User: The target is a DNA packaging protein from Oscillospiraceae, possibly just one domain of it.

Target sequence: MMILTMDEARDALRIDGTDSDTIIQSMLDSLPDYLEATTGNRWDDDQAQGYQLAKQCAKFILQLWYDPSTQDAARLSNVVEKMLGTLQVMADG

Starting nanobody, numbered sequentially along the chain: EVQLVESGGGLVQTGDSLRLSCAASGSTSGILENAWFRQAPGKQRELVARVAIFGFIQYADFAKVRFTISRDTAKQTVYLQMSSLRPEDTAVYYCAVIKDEDEYWGQGTQVTVSS

A model of the two together, with the target as the first chain:
């Protein structure tokens, strides 16, 4: 199970249409390994406690990967770091 | 403020390899992305490769197989390993950093590939 669908990724990035699908798919393909490396869990089970927090974290990560020049990027990166820490604790159980 | 200095360019032959280096100094904490761009005469500057915060890497289509971006955080240096160079890779190569909504650029290093 993917933590984000392409439609969810487009919505999080506020993109209409499919012109960016190639780069978005590359980002979606990278998310599970990145989440496992940083939190100890791939977050591919929608019944897991913390799954919705992981899903929101993934959306923020996509925003940073897609447009690191955005006005909010520094603040968002700090939010993501805190969310990853929380997810790591939840994954340890 | 971040200062960037590229090195490693030069004149090489088709099929050769080069490794470009981009040394960063100054306020280097909080970097959101490192990138390499290139610009050939009469062409627009184009992305070669980028490594974003949290480790996502993107390559341009022409670079996917032949080029590798990497980062050594201890040295504050980003590399571009270029293999199987072709005359169409001839360009000035620039490194760039995104930090705090600002873009910082190096002066560029010339790569010339002869046939």
């Amino acid at each position: 199970m993917m933590i984000l669908t392409m439609d969810e990724a487009r919505d999080a990035l506020r993109i209409d249409g499919t012109d960016s699908d190639t780069i978005i798919q590359s980002m979606l393909d990278s998310l599970p390994d990145y989440l496992e490396a940083t939190t100890g869990n791939r977050w591919d089970d929608d019944q897991a406690q913390g799954y919705q927090l992981a899903k929101q974290c993934a959306k923020f990560i996509l925003q940073l990967w897609y447009d690191p020049s955005t006005q909010d990027a520094a603040r968002l990166s700090n939010v993501v770091e805190k969310m990853l820490g929380t997810l790591q604790v939840m994954a340890d159980g | 403020e971040v200062q960037l200095v590229e090195s490693g360019g030069g004149l090489v032959q088709t099929g050769d390899s080069l490794r470009l280096s981009c040394a960063a100094s100054g306020s280097t904490s909080g970097i959101l992305e490192n990138a390499w761009f290139r610009q050939a005469p009469g062409k627009q500057r184009e992305l070669v490769a980028r490594v974003a915060i949290f480790g996502f890497i993107q390559y341009a289509d022409f670079a996917k197989v032949r080029f590798t971006i990497s980062r050594d955080t201890a040295k504050q240096t980003v590399y571009l390993q270029m293999s199987s160079l072709r005359p169409e890779d001839t360009a000035v190569y620039y490194c760039a950093v995104i930090k705090d909504e600002d873009e910082y650029w190096g002066q560029g290093t010339q790569v010339t590939v002869s046939s």

Advisor: All structures and outcomes here are computed predictions, with no experimental check behind them.

User: What does F56L do in the binder's CDR2?

Advisor: It is predicted to weaken binding sharply. F56 rests against target I23, S26, M27 and W65, whereas the leucine variant cannot be placed reliably. A broad aromatic ring probably covers this mostly nonpolar patch better than a smaller, branched side chain.

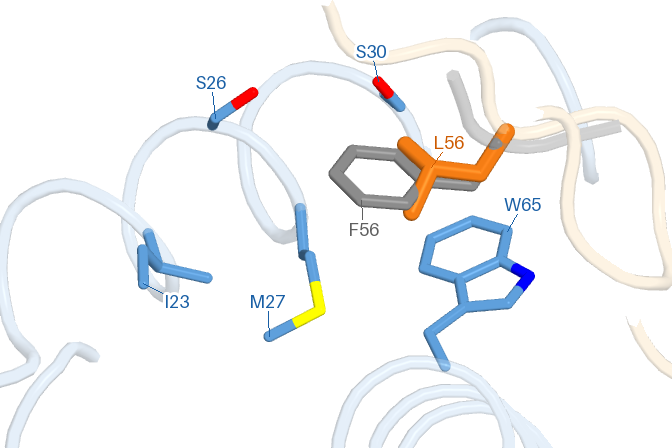
F56L near target I23, S26, M27, S30 and W65, with the old side chain gray, the new one orange and target residues blue. Here and below, any dashes link polar atoms that lie close in one sampled model; a bond that most other predictions lack is treated as absent in the text.

User: And A52V, in the same loop?

Advisor: This edit is predicted to strengthen binding, so the candidate becomes the baseline. Alanine touches only target W65, while valine also reaches P68, apparently filling a small hydrophobic gap. Elsewhere, binder F54 picks up target S77, and binder I98 picks up target S69.

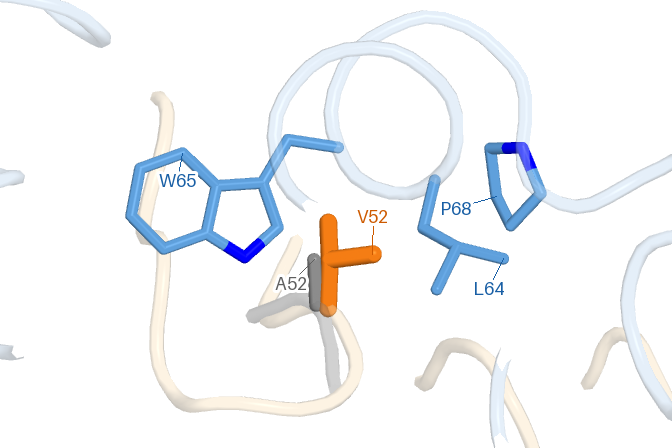
A52V beside target L64, W65 and P68.

User: What about E33D in CDR1 together with V52T?

Advisor: The pair is predicted to impair binding severely. In the baseline, binder E33 meets target P68, and V52 meets W65 and P68. The candidate has no trustworthy pose. Aspartate shortens one side chain and threonine makes the other polar, but this result cannot separate their effects.

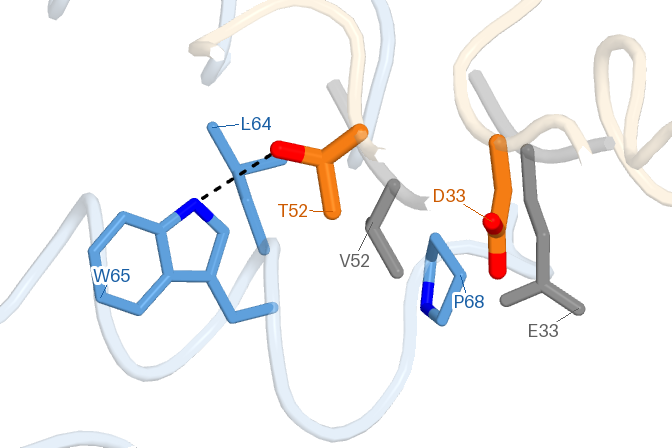
V52T and E33D with target L64, W65 and P68.

User: How does F54T in CDR2 fare with E101D in CDR3?

Advisor: Binding is predicted to weaken greatly, and the arrangement of the complex becomes uncertain. Binder F54 normally nestles among target Y34, L64, W65, S77, V80 and E81, while E101 touches only Q71. Losing the ring is the likelier cause, although neither edit is isolated here.

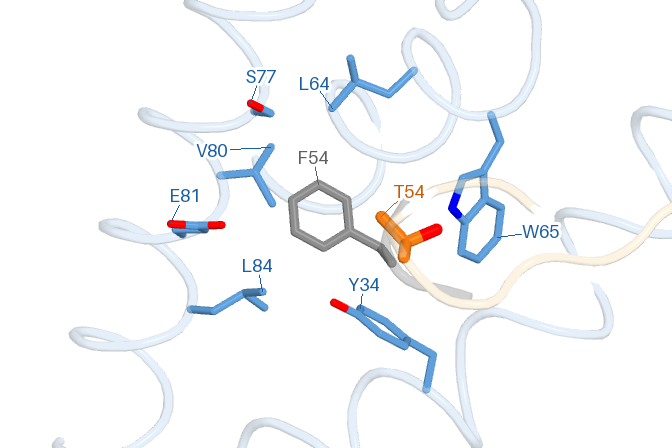
F54T, laid onto the baseline pose, amid target Y34, L64, W65, S77, V80, E81 and L84.

User: Suppose CDR2 takes F56Y and Q58M.

Advisor: Together they are predicted to impair binding heavily. Binder F56 covers target I23, S26, M27 and W65, and Q58 also leans on I23. The candidate yields no dependable pose. Tyrosine's hydroxyl may be awkward on that patch, but the methionine could also be responsible.

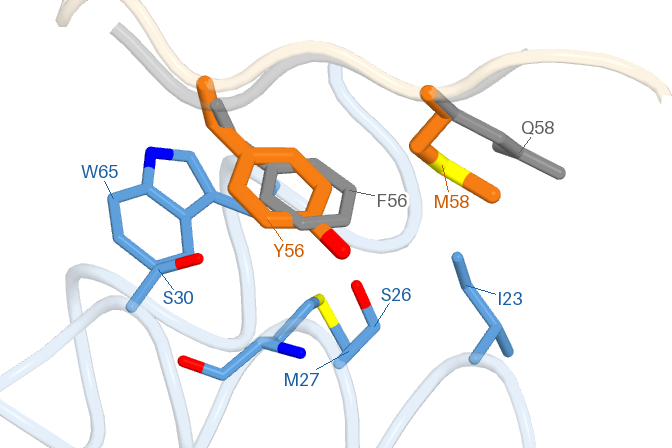
F56Y and Q58M, laid onto the baseline pose, near target I23, S26, M27, S30 and W65.

User: What happens with R50W, at the start of CDR2?

Advisor: It is predicted to weaken binding drastically. Binder R50 donates a hydrogen bond to the backbone of target W65, and with tryptophan no convincing complex emerges. A rigid, bulky ring probably cannot reproduce the reach and bonding geometry of arginine.

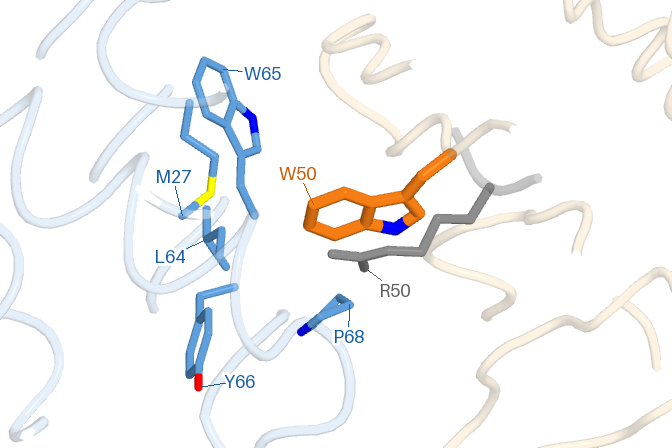
R50W with target M27, L64, W65, Y66 and P68.

User: And E101G by itself?

Advisor: Predicted binding is essentially unchanged, and the baseline stays. Binder E101 lies against target Q71, while glycine only grazes S69 and T70. Since the whole side chain can go, that contact seems to contribute little.

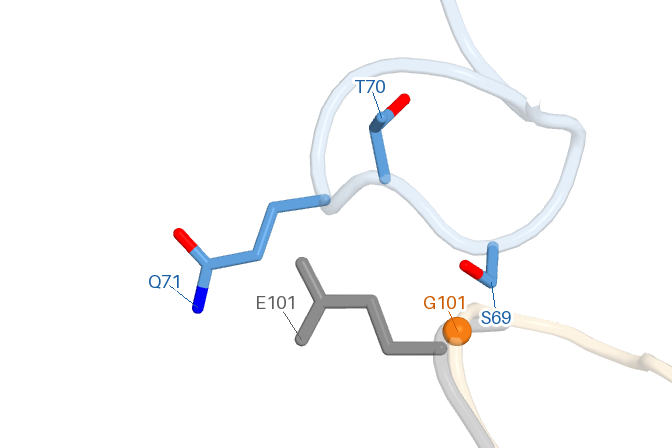
E101G near target S69, T70 and Q71.

User: What does V52L do?

Advisor: It is predicted to impair binding substantially. Leucine keeps valine's contact with target W65 but loses P68. Binder F56 gains target S30, yet binder R50 loses its hydrogen bond to the W65 backbone. The longer side chain seems too large for the gap and may shift its neighbors.

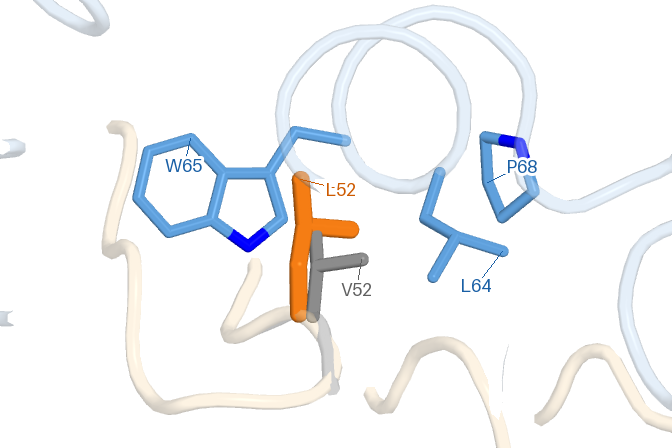
V52L beside target L64, W65 and P68.

User: How about F54W?

Advisor: This candidate is predicted to weaken binding by a wide margin. Phenylalanine fits among target Y34, L64, W65, S77, V80 and E81, but the tryptophan variant has no reliable placement. Being aromatic is apparently not enough, and the double ring may exceed the available room.

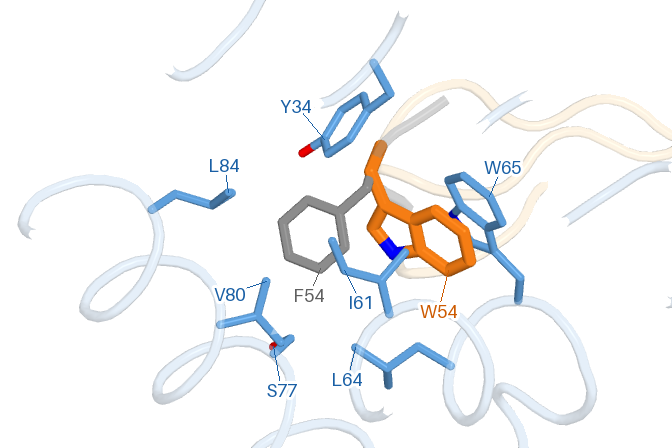
F54W, laid onto the baseline pose, among target Y34, I61, L64, W65, S77, V80 and L84.

User: What does V52T do alone?

Advisor: It is predicted to weaken binding severely, leaving the pose in doubt. Threonine has nearly valine's shape, but replaces a methyl with a hydroxyl where the binder meets target W65 and P68. That suggests the spot needs a nonpolar group as well as a suitable size. This edit could also account for the earlier result with E33D.

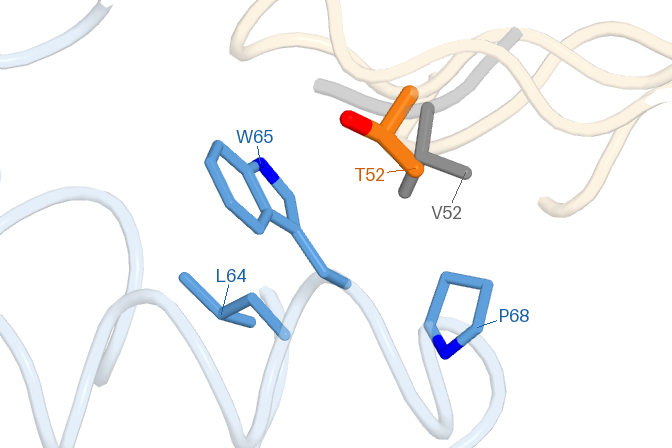
V52T next to target L64, W65 and P68.

User: And F54Q?

Advisor: It is predicted to impair binding. Glutamine makes no lasting contact with the target, giving up the ring's packing around Y34, L64, W65 and V80. The backbone of binder I53 also loses its hydrogen bond to target W65. A flexible, polar side chain seems a poor anchor in this largely hydrophobic pocket.

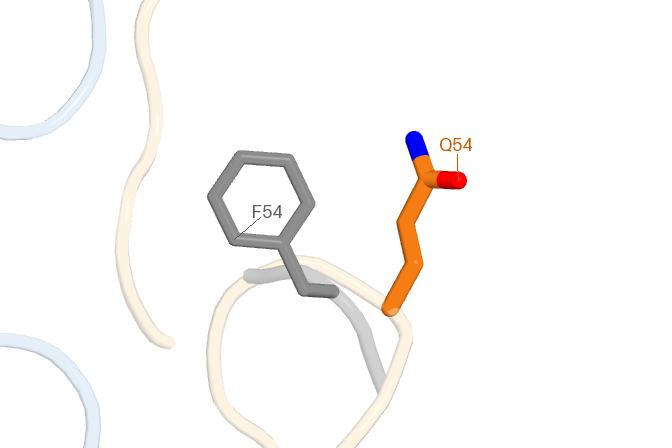
F54Q, with the old binder laid onto the new pose and no target residue close enough to draw.

User: What comes of I53L with Q58L, both in CDR2?

Advisor: A large weakening of binding is predicted. Binder I53 touches target L64 and hydrogen-bonds to W65 through its backbone, while Q58 touches I23. The candidate cannot be positioned with confidence. Moving the branch point at 53 or losing the amide at 58 could each matter.

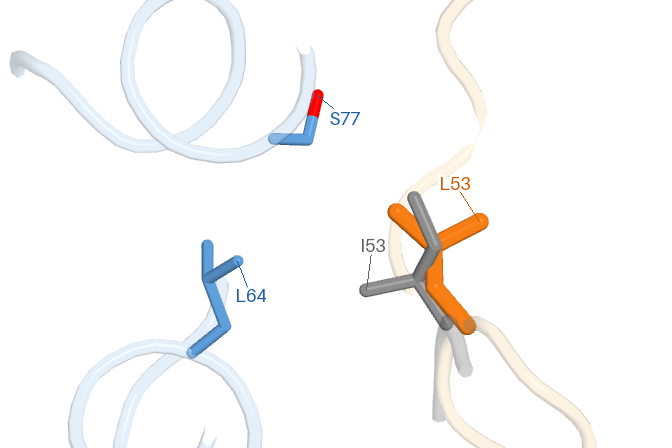
I53L, laid onto the baseline pose, near target L64 and S77.

User: And I53V with E103T in CDR3?

Advisor: This pair is predicted to improve binding, and both edits enter the baseline. V53 retains the contact with target L64 and the backbone hydrogen bond to W65, while binder F54 now also reaches target L84. Neither E103 nor T103 holds a stable contact with the target. The smaller valine might let F54 settle better, but the gain cannot be assigned to either edit.

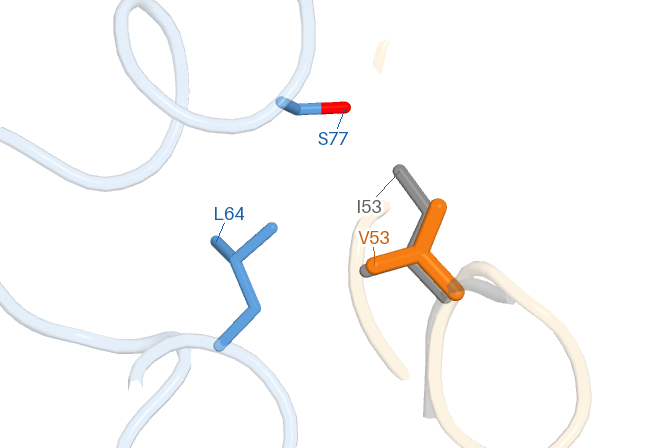
I53V near target L64 and S77.

User: What does G55N do in CDR2?

Advisor: It is predicted to strengthen binding and is carried into the baseline. Glycine merely brushes target Y34 and W65, whereas asparagine sits against Y34. It plausibly adds useful contact surface, and it also tolerates many of the turn conformations that glycine adopts.

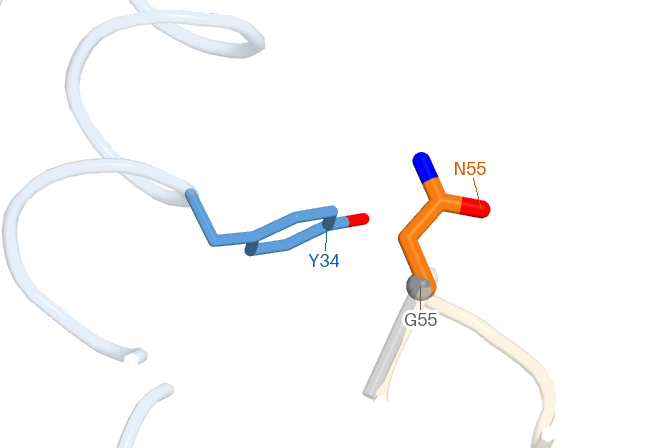
G55N beside target Y34.

User: How do E33M and N34D fare in the binder's CDR1?

Advisor: They leave predicted binding about the same, so neither is kept. Methionine touches target P68 just as glutamate does, and binder position 34 has no persistent contact as either asparagine or aspartate. The same surface appears to be covered either way.

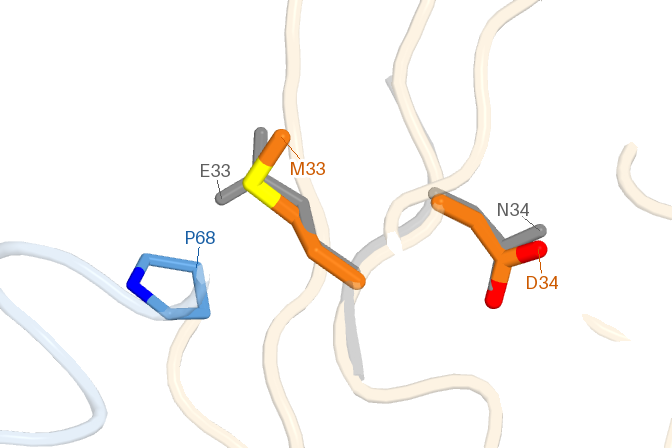
E33M and N34D with target P68.

User: What about F54V?

Advisor: It is predicted to impair binding greatly. Valine keeps only target Y34, losing L64, W65, S77, V80, E81 and L84. Binder V53 also loses its backbone hydrogen bond to target W65, and binder N55 parts from target Y34. With the other edits at 54, this suggests that phenylalanine's size and shape, beyond hydrophobicity alone, hold the loop in place.

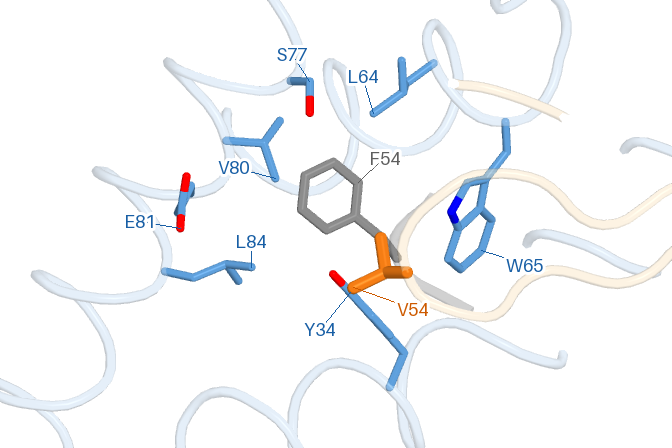
F54V amid target Y34, L64, W65, S77, V80, E81 and L84.

User: And E33M on its own?

Advisor: No real change in binding is predicted, and the baseline stands. Both side chains rest on target P68, so the contact probably relies on their carbon chains rather than on charge. The similar result with N34D included suggests that edit has little effect too.

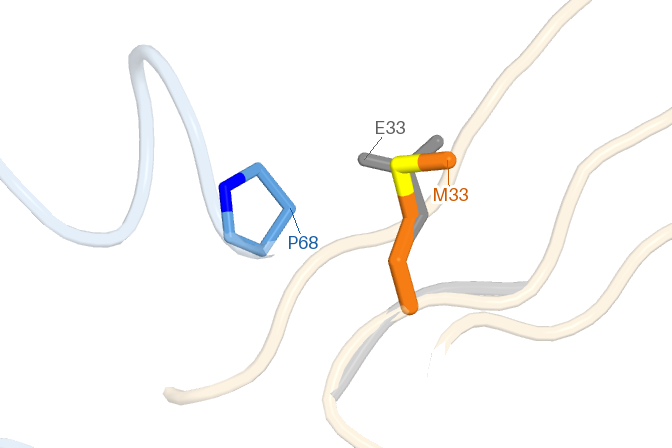
E33M beside target P68.

User: What does L32D do in CDR1?

Advisor: It is predicted to weaken binding sharply. Binder L32 lies against target P68 and A73, and the aspartate variant finds no credible pose. Neither target side chain can pair with a carboxylate, so covering them with a charged group is probably costly.

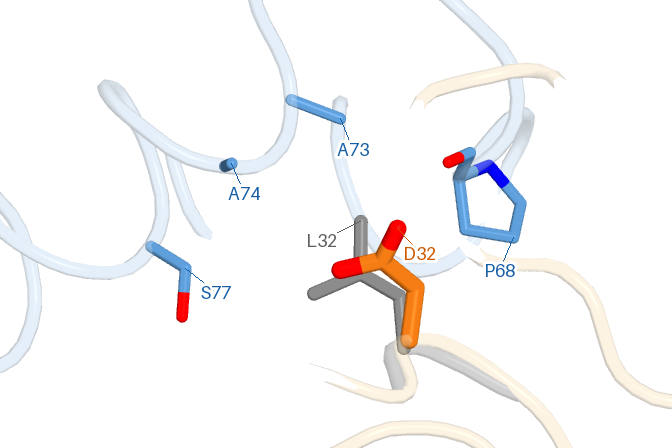
L32D, laid onto the baseline pose, near target P68, A73, A74 and S77.

User: How does I98Y fare in CDR3?

Advisor: It is predicted to impair binding severely. Tyrosine touches target P68 and S69, just as isoleucine does, so the contacts do not explain the loss.

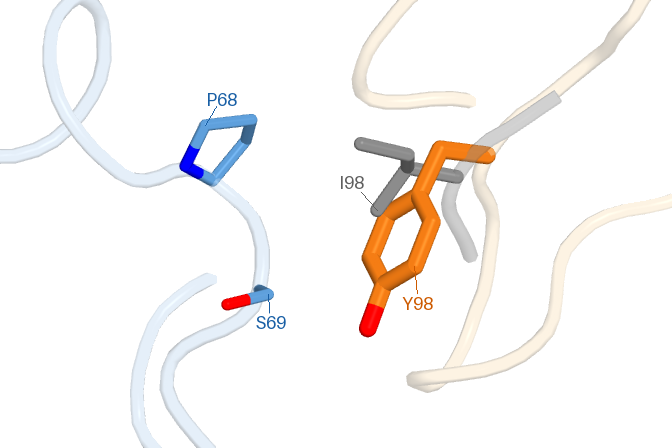
I98Y beside target P68 and S69.

User: Which design is best overall?

Advisor: The baseline carrying A52V, I53V, G55N and E103T. It is predicted to bind far more strongly than the starting nanobody, and its interface is modelled with confidence.

Final sequence: EVQLVESGGGLVQTGDSLRLSCAASGSTSGILENAWFRQAPGKQRELVARVVVFNFIQYADFAKVRFTISRDTAKQTVYLQMSSLRPEDTAVYYCAVIKDEDTYWGQGTQVTVSS

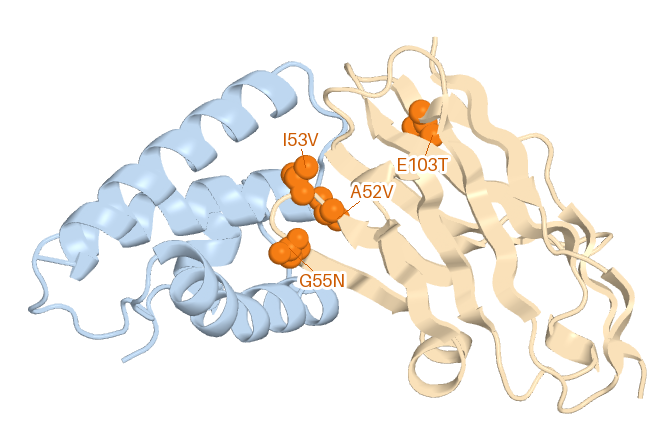
The whole final complex, with the target pale blue, the binder pale orange and side chains that differ from the start as orange spheres.

User: What does this target want from a binder?

Advisor: The predictions favor close, mostly nonpolar packing by CDR2 around target W65. Binder F54 is the apparent anchor, lying among target Y34, L64, W65, S77, V80, E81 and L84, and the smaller, larger and polar replacements tried all fare worse. Phenylalanine is also favored at binder 56, over target I23, S26, M27 and W65. Binder 52 suits valine between target W65 and P68, where alanine seems too small, leucine too large and threonine too polar.

Hydrogen bonds to target W65, from binder R50 and the backbone of V53, look worth preserving. Asparagine at binder 55 adds packing on target Y34. V53 and T103 are supported only as a pair, and binder Q58, against target I23, is never changed alone.

Around target P68, the predictions favor the aliphatic side chains of binder L32 and I98, with more latitude at binder 33, 34 and 101. They argue against aspartate at binder 32, bulky rings at 50 or 98, and any edit that loosens the fit of F54.